Reading One Nanobody Interface on the DNA Repair Protein RecO

What does this site ask of a binder? The target is RecO from Sulfobacillus, possibly a single domain of it. The site mixes two chemistries. One part is greasy: P110, A111, P114 and I117 on helices, with V57 and V76 on strands. Close by are acidic residues, D74, D77 and E121, along with the polar rings of H7 and Y55. A binder must cover the greasy part without stranding charge there, and still answer the acids.

The starting binder is a nanobody. Its CDR1 meets target H7 and Y55, its CDR2 lies along the helices, and its CDR3 reaches D74, V57 and V76. Residues are numbered sequentially along each chain, not by an antibody scheme. The structures, and every gain, loss or lack of change described here, are computational estimates, not measurements.

Target sequence: MAQYQDHMLILKSRPYREADLLLTLFGIKSGKIGAVAKGARRPKSRLAGIYPLSYAVCQIYHGRSNLDTLTAVDLVDGFPSLQKDLDKLSWAMFLADFVDEMFQERDANPAVVPWLIAAWERLGVAPGSLSIALTASWHLLKLAGYTPKWDTCEICHKPPVPPTVVVDWENDVLYCHEHSPASHRENNHYGHFGMEISFGTLRTWQQWMTLDVSKIGNYDAKGLIAEQLFALFGRYVESHIGRMPRSLQFVREVENMVEKERNKPL

Starting binder sequence: DVQLQASGGGSVQAGGSLRLSCVASQNVSTFSELGWYRQVPGSQRERVALILEPWKLYAGSVEGRFTISRDNAKNSIYLQMNNLKPEDSAVYYCRAWLDRGYWGQGTQVTVSS

The predicted pose of the binder on its target:
Amino acid sequence: MAQYQDHMLILKSRPYREADLLLTLFGIKSGKIGAVAKGARRPKSRLAGIYPLSYAVCQIYHGRSNLDTLTAVDLVDGFPSLQKDLDKLSWAMFLADFVDEMFQERDANPAVVPWLIAAWERLGVAPGSLSIALTASWHLLKLAGYTPKWDTCEICHKPPVPPTVVVDWENDVLYCHEHSPASHRENNHYGHFGMEISFGTLRTWQQWMTLDVSKIGNYDAKGLIAEQLFALFGRYVESHIGRMPRSLQFVREVENMVEKERNKPL
Amino acid sequence: DVQLQASGGGSVQAGGSLRLSCVASQNVSTFSELGWYRQVPGSQRERVALILEPWKLYAGSVEGRFTISRDNAKNSIYLQMNNLKPEDSAVYYCRAWLDRGYWGQGTQVTVSS
């Protein structure tokens, strides 16, 4: 049983019992933990004002139970600009959910913290929410050990050239246009799938993977490139994680509703 | 008992530069995180920059224009502010974490158009 301090993302917060909050936290040293903020829902609580999608220095007590106890919180950044519109908020919530699903409890991965801070910051102040969120998601996948090698053709071992490439999201390989499975007609094996994407789509993904945290939001994808990157991400996650995260489906639904409202006849 | 003393504020025209300094009462390498915040009257303090080793993180509004750094030999934290805009006018505070977050006193930055 020990008290400790860590720098933590507050990923999720739910009501718990009559006056408490149940928190999902992600700490630089601690990794993902569950913690109870006792009495946090009371107006005069020292823990009042805790909310998800924030970054704080936390004092934690680890007792005998599976849940830790939050004893003090010192907010570092609350990301207030994330509340500006539903689309940005939905992407920020997706990233929190994605980290919660991807990482094991109490398994430290310090780089997760700066990637989420950077993503939440950029979502709040910049356009291109899809590109920001997907860039962060691919770097989070890399941190979780998912590192597809989409740089050279599996057959000829050369970088592909325009106009298109085929990405096999299940086996983590790519084929240049000349050597793609679609051009050979014998690639209908179960579990062997390829998505034909533009060279520009592959190039954008490659550029995203070169970014450090300070450059998130660079190489904003639009039109067909954005559609292909979103589809590729969804297929990759479903294949390697075993299911589509519900939060990703929700973000797609929110974006559709926002688009309908913008396009409504007056 | 940690003390932080901020300085380097002043008045400057838009497009100009300033360098803020914050001297700590102990070695800055002992802090788990270092930051600069700013506050416009009537608003909450907002985070401008952080050092969370090995990462440096910036508010989107200052990215590419501001640089946070430290000098362990001088027990100092710096904020280099380039290409200043009127929107950057605020009281700037340094902050450092050890057992808790400690604040420096503010230093005023005023950017005229």

Step 1. Binder E33, in CDR1, hydrogen-bonds to target H7 and Y55 and packs against both. What does the mutation E33→G do, removing the whole side chain?

Prediction: E33→G is predicted to improve binding, and it joins the baseline. G33 only grazes target H7. Elsewhere, binder L52 now packs on H7 and W55 on I28, while L50 loses V76. Perhaps burying a charged glutamate costs more than its hydrogen bonds return.

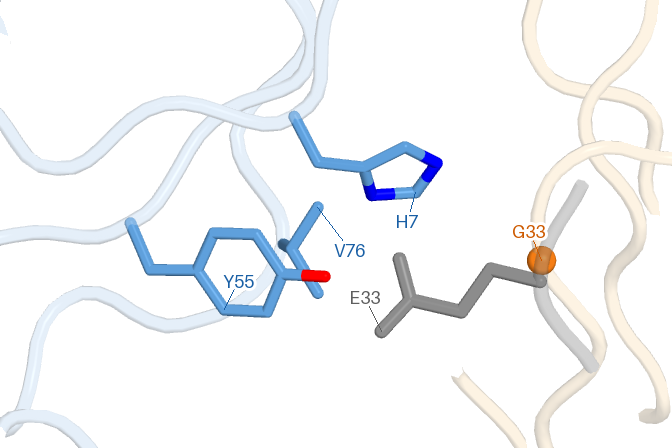
Close-up of E33→G, with the old side chain in gray, the new one in orange and target residues H7, Y55 and V76 in blue. In every panel, a dashed line is a polar contact in that particular model; the description keeps to bonds found in a majority of the models.

Step 2. Two CDR3 mutations come together, L98→M and R100→P. Binder L98 gives a backbone hydrogen bond to target Q5, and R100 makes only slight contact with Q5. How does the pair fare?

Prediction: the pair is predicted to impair binding, so the baseline is unchanged. M98 keeps the backbone bond to Q5, but P100 has no lasting contact. Backbone bonds from binder D99 to target Q59 and from G101 to D74 disappear, as does W55's packing on I28. Proline's rigidity may disturb the loop, though the two mutations are not separated.

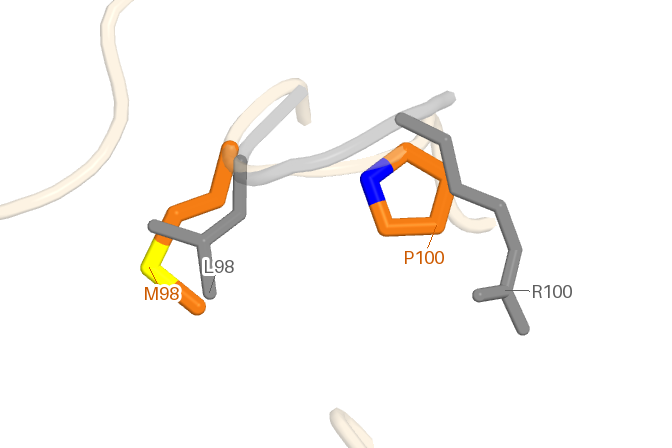
Close-up of L98→M and R100→P, with no target residue close enough to be drawn.

Step 3. Binder R95, in CDR3, forms a salt bridge with target D74 and a hydrogen bond to the backbone of L75. What follows from R95→N together with L98→F, where L98 again offers its backbone to Q5?

Prediction: this pair is predicted to impair binding severely, and the baseline stands. The model cannot place the variant reliably, so no new contacts can be read. Asparagine is neutral and cannot replace the salt bridge to D74, which may explain part of the loss; the share due to L98→F is unknown.

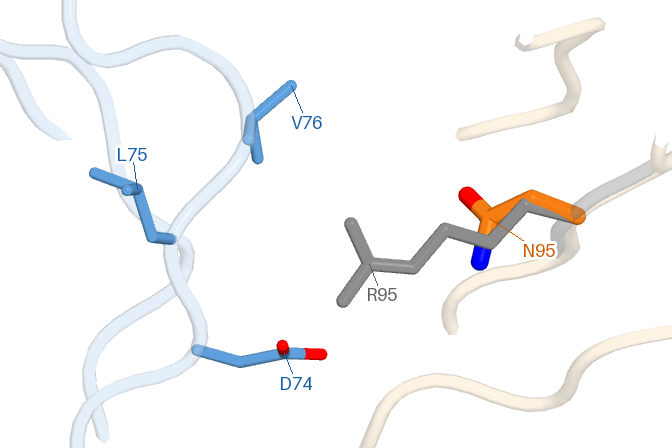
Close-up of R95→N laid onto the earlier design's pose, with target residues D74, L75 and V76.

Step 4. Binder W97, in CDR3, packs on target H7, V57 and V76 and hydrogen-bonds to D74. G33 lightly touches H7. What if G33→E and W97→Y are made together?

Prediction: binding is predicted to be impaired, by a large margin, and neither mutation is kept. No dependable placement emerges, so the new contacts are unknown. Restoring the charge at 33 and shrinking the aromatic surface at 97 could both hurt, but this step cannot divide the blame.

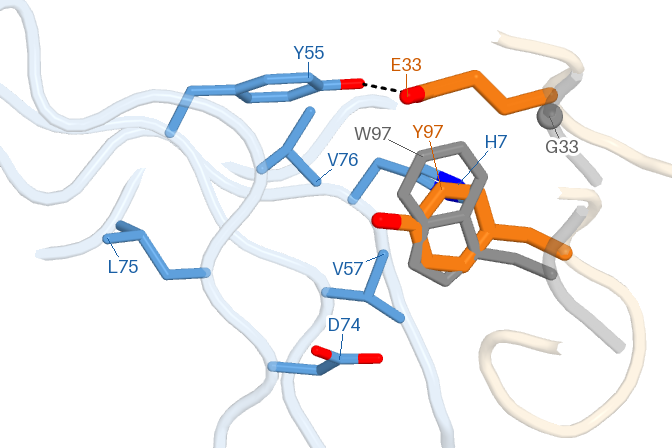
Close-up of W97→Y and G33→E, with target residues H7, Y55, V57, D74, L75 and V76.

Step 5. Binder L57, in CDR2, packs on target P114, I117 and V213. Can proline, also nonpolar, take its place in L57→P?

Prediction: L57→P alone is predicted to impair binding greatly, and L57 remains in the baseline. The modelled complex is too uncertain to show what P57 touches. Proline is smaller than leucine and stiffens the backbone, so it probably fills this greasy spot less well.

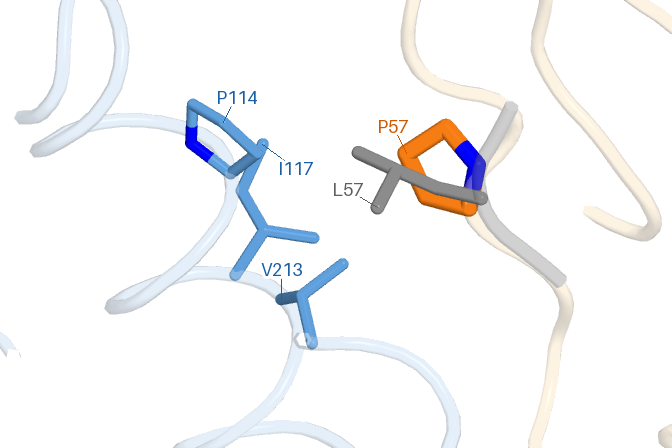
Close-up of L57→P, with target residues P114, I117 and V213.

Step 6. The same binder L57, against P114, I117 and V213, is now cut back by L57→A, while L98→Y alters the CDR3 residue whose backbone bonds to Q5. What is the result?

Prediction: the double mutant is predicted to impair binding strongly, leaving the baseline as it was. Its position on the target is not well defined. Alanine offers much less nonpolar surface than leucine, a plausible contributor, but L98→Y may matter too.

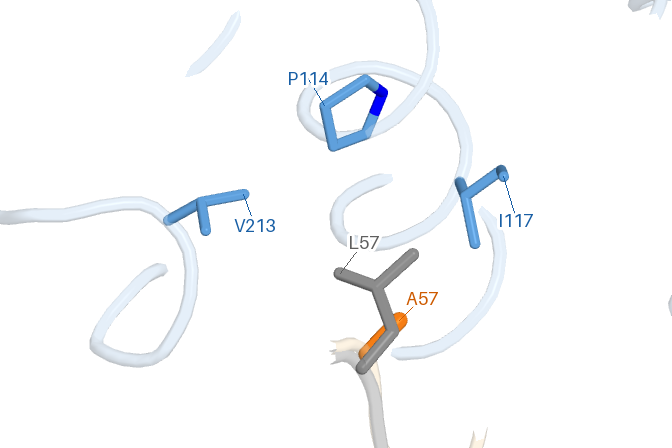
Close-up of L57→A, with target residues P114, I117 and V213.

Step 7. Binder S32, in CDR1, hydrogen-bonds to target H7. Would a larger, greasy side chain serve better there, as in S32→L?

Prediction: S32→L is predicted to impair binding by a wide margin, and serine stays. The modelled binder sits differently on the target, with L32 packing on F250. Leucine cannot make the side-chain hydrogen bond that serine can, and its bulk may favor another arrangement.

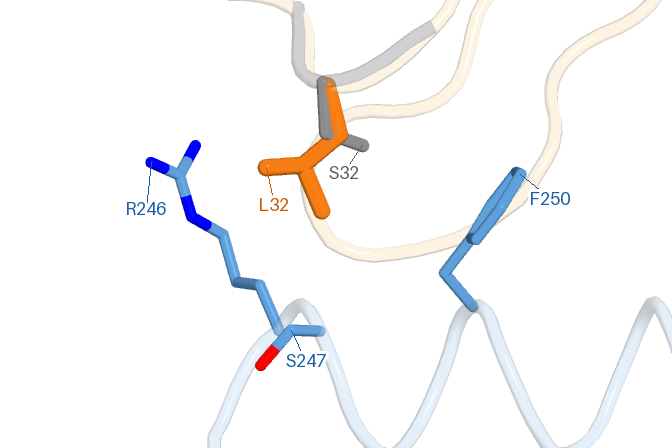
Close-up of S32→L, with the old binder laid onto the new pose and target residues R246, S247 and F250.

Step 8. G33→N puts a neutral polar side chain beside target H7, where G33 makes only light contact. R95→L, made with it, replaces the arginine that pairs with D74 and bonds to the backbone of L75. What do the two do together?

Prediction: together they are predicted to impair binding heavily, so both are dropped. The variant has no trustworthy placement. Leucine has no charge to offer D74, a likely part of the problem, while the effect of asparagine at 33 cannot be isolated.

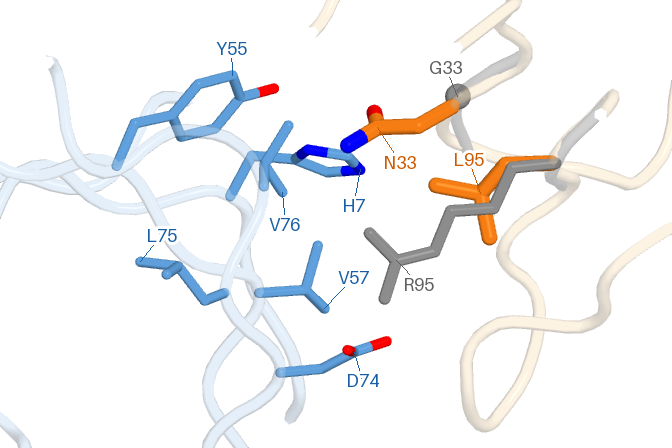
Close-up of R95→L and G33→N laid onto the earlier design's pose, with target residues H7, Y55, V57, D74, L75 and V76.

Step 9. Binder W97 packs on target H7, V57 and V76 and hydrogen-bonds to the acidic D74. Could a positive charge do more with that acid, as in W97→R?

Prediction: W97→R is predicted to impair binding, and the drop is large; tryptophan stays. The new contacts cannot be resolved. A likely reason is that arginine, though suited to an acid, lacks the broad aromatic surface that covers the valines.

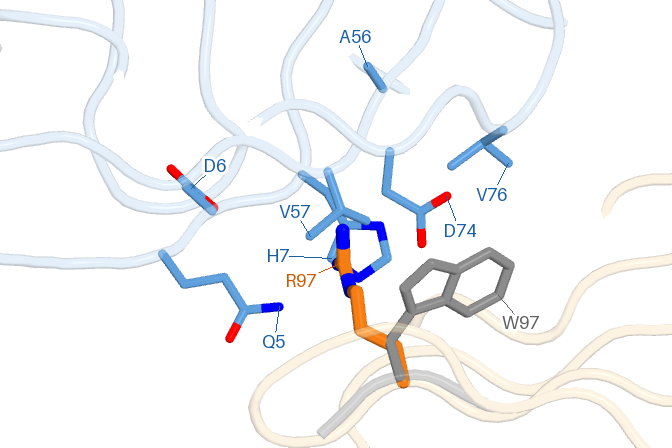
Close-up of W97→R laid onto the earlier design's pose, with target residues Q5, D6, H7, A56, V57, D74 and V76.

Step 10. W97→Y returns, now beside Y58→A in CDR2. Binder Y58 only brushes target E121, whereas W97 has its packing on H7, V57 and V76 and its bond to D74. How does this pairing do?

Prediction: the pairing is predicted to impair binding, though less drastically than the step before, and the baseline holds. Y97 still packs on H7, V57 and V76 but loses the hydrogen bond to D74; A58 grazes E121 much as Y58 did. The lost bond is a reasonable suspect, not a proven one.

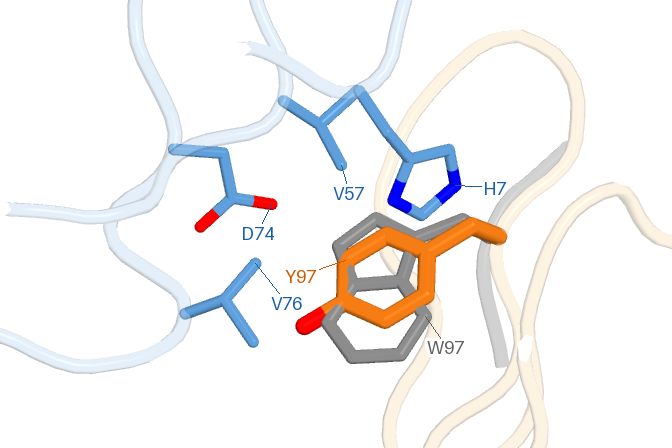
Close-up of W97→Y, with target residues H7, V57, D74 and V76.

Step 11. Binder L52, in CDR2, packs on target H7 and I28. What happens when L52→I, a change of shape more than of polarity, is combined with L98→F in CDR3, where L98's backbone bonds to Q5?

Prediction: the combination is predicted to impair binding sharply, and neither mutation is adopted. I52 packs on I28 and Y55 but no longer on H7, and binder W55 loses I28. F98 keeps its backbone bond to Q5. These modest contact changes do not fully explain so large a loss.

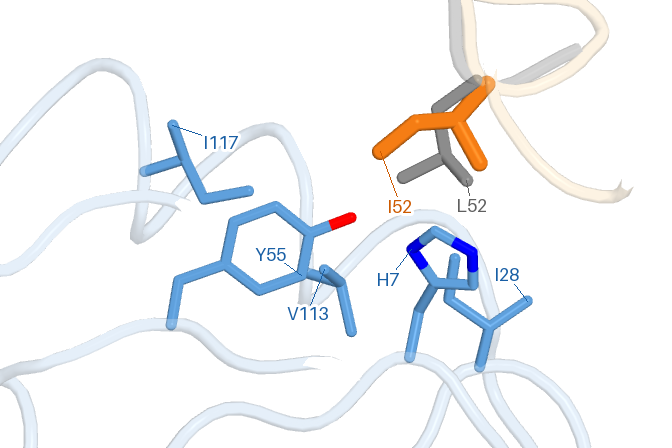
Close-up of L52→I, with target residues H7, I28, Y55, V113 and I117.

Step 12. Lysine is slimmer than arginine and also positive. Can W97→K replace the tryptophan that covers target H7, V57 and V76 and bonds to D74?

Prediction: W97→K is predicted to impair binding, again by a lot, so W97 is retained. The model gives no clear view of K97's partners. As with arginine, a charged chain probably cannot stand in for a large aromatic ring against the valines.

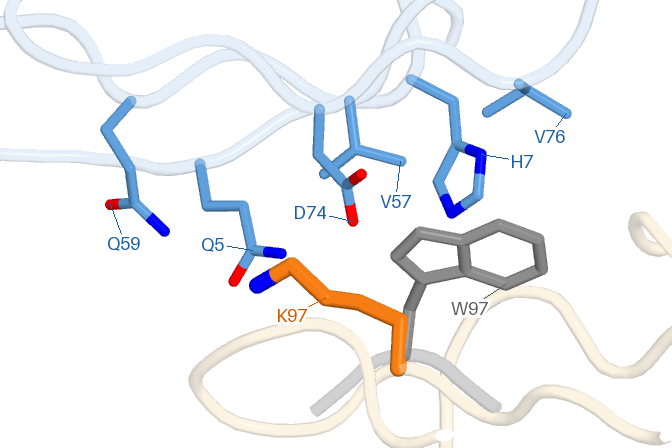
Close-up of W97→K laid onto the earlier design's pose, with target residues Q5, H7, V57, Q59, D74 and V76.

Step 13. Binder L52 packs on target H7 and I28. What if it becomes polar, through L52→N alone?

Prediction: L52→N is predicted to impair binding very markedly, and leucine is kept. The complex is not modelled with enough certainty to list new contacts. A polar asparagine is probably a poor partner for the nonpolar side chain of I28.

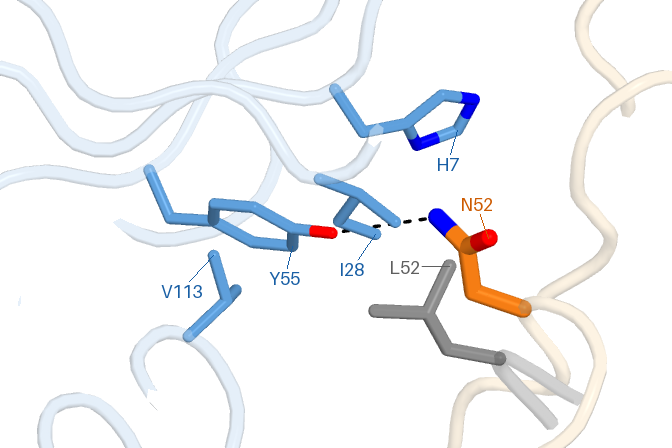
Close-up of L52→N, with target residues H7, I28, Y55 and V113.

Step 14. L52→M keeps a nonpolar side chain near target H7 and I28, while R95→D swaps the arginine that pairs with D74, and bonds to L75's backbone, for an acid. Where does that leave the binder?

Prediction: far behind, since the pair is predicted to impair binding severely, and the baseline carries on unaltered. No reliable contacts are available for either residue. An aspartate near D74 would set like charges against each other, a probable cause, but the effect of L52→M is hidden.

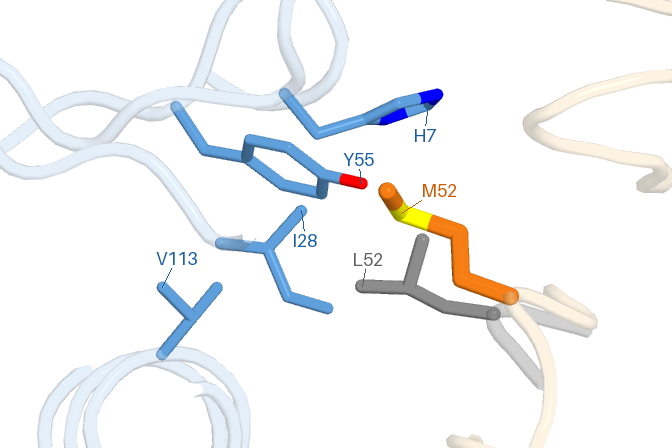
Close-up of L52→M laid onto the earlier design's pose, with target residues H7, I28, Y55 and V113.

Step 15. Two CDR2 mutations arrive together, K56→T and A59→H. Binder K56 has no lasting target contact, and A59 barely reaches target E121. What do they change?

Prediction: the pair is predicted to improve binding, and both mutations enter the baseline. H59 hydrogen-bonds to E121 and packs on E121 and V125, while T56 lightly touches V213 and S214. Binder E63 gains a salt bridge with target K215, though R47 loses its own with E121. Histidine's larger, polar ring probably helps by reaching what alanine could not; the part played by K56→T is unclear.

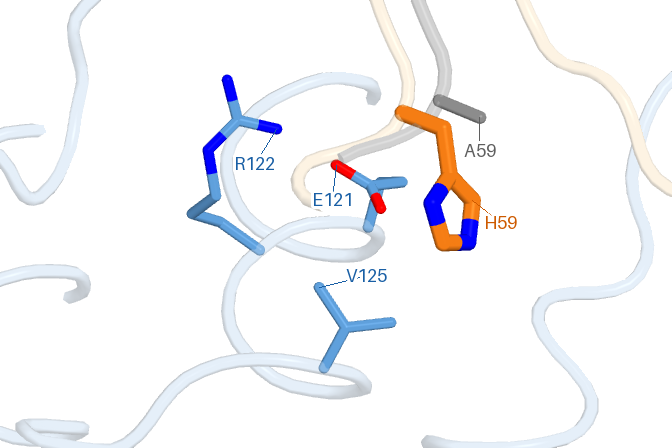
Close-up of A59→H, with target residues E121, R122 and V125.

Step 16. Binder P54, in CDR2, has no lasting target contact, and D99, in CDR3, only grazes Q5 and Q59. What do P54→E and D99→G do as a pair?

Prediction: this pair is predicted to improve binding, and both mutations are carried into the baseline. E54 itself still touches nothing steadily, but its neighbor E53 packs on target I28 and forms a salt bridge with K29. G99 makes a backbone hydrogen bond to Q59, while L98 loses its backbone bond to Q5. The new charge pairing with K29 may help, but the credit cannot be divided.

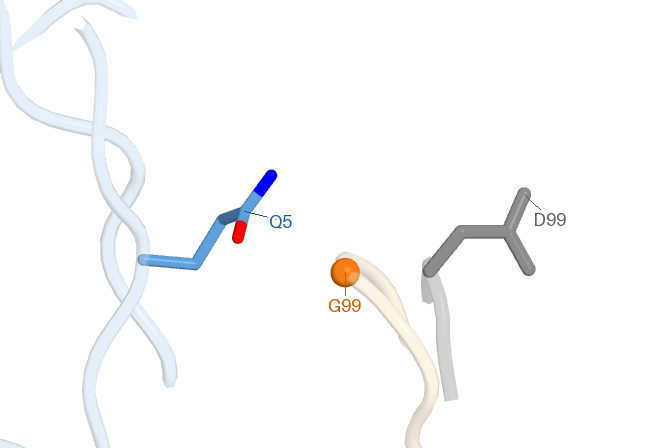
Close-up of D99→G, with target residue Q5.

Which design ends up best? It is the one from step 16, carrying E33→G, K56→T, A59→H, P54→E and D99→G, and it is predicted to bind far better than the start. Whether it binds in reality is unknown.

Final binder sequence: DVQLQASGGGSVQAGGSLRLSCVASQNVSTFSGLGWYRQVPGSQRERVALILEEWTLYHGSVEGRFTISRDNAKNSIYLQMNNLKPEDSAVYYCRAWLGRGYWGQGTQVTVSS

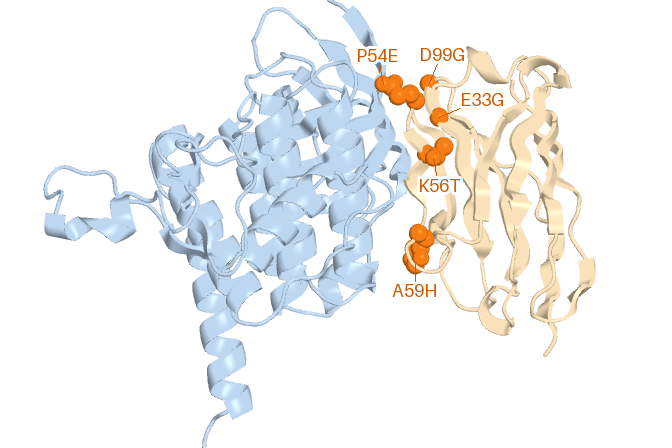
The whole final complex, with the target in pale blue, the binder in pale orange and the side chains that differ from the start as orange spheres.

What, then, does this target want from a binder? The predictions favor a large aromatic at binder position 97: tryptophan covers target H7, V57 and V76 and bonds to D74. Arginine and lysine each fail there alone, and tyrosine does worse in both of its pairings. They also favor leucine at 57, against P114, I117 and V213, and at 52, against H7 and I28. Proline at 57 and asparagine at 52 are costly by themselves; alanine at 57, and isoleucine or methionine at 52, were tried only with other mutations.

For the acids, the predictions favor a positive side chain at 95 to meet D74. Asparagine, leucine and aspartate all do badly there, though always with a partner mutation. Histidine at 59 looks useful beside E121, with the caveat that it came with K56→T. At the rim, acidic binder residues 53 and 63 find the target lysines K29 and K215.

In CDR1, the predictions favor small residues: glycine over glutamate at 33, and serine over leucine at 32, where it bonds to H7. What to avoid, then, is charge in place of the central tryptophan, polar or shortened side chains over the greasy patches, and an acid facing D74. Position 98 remains open, because every change there came with another.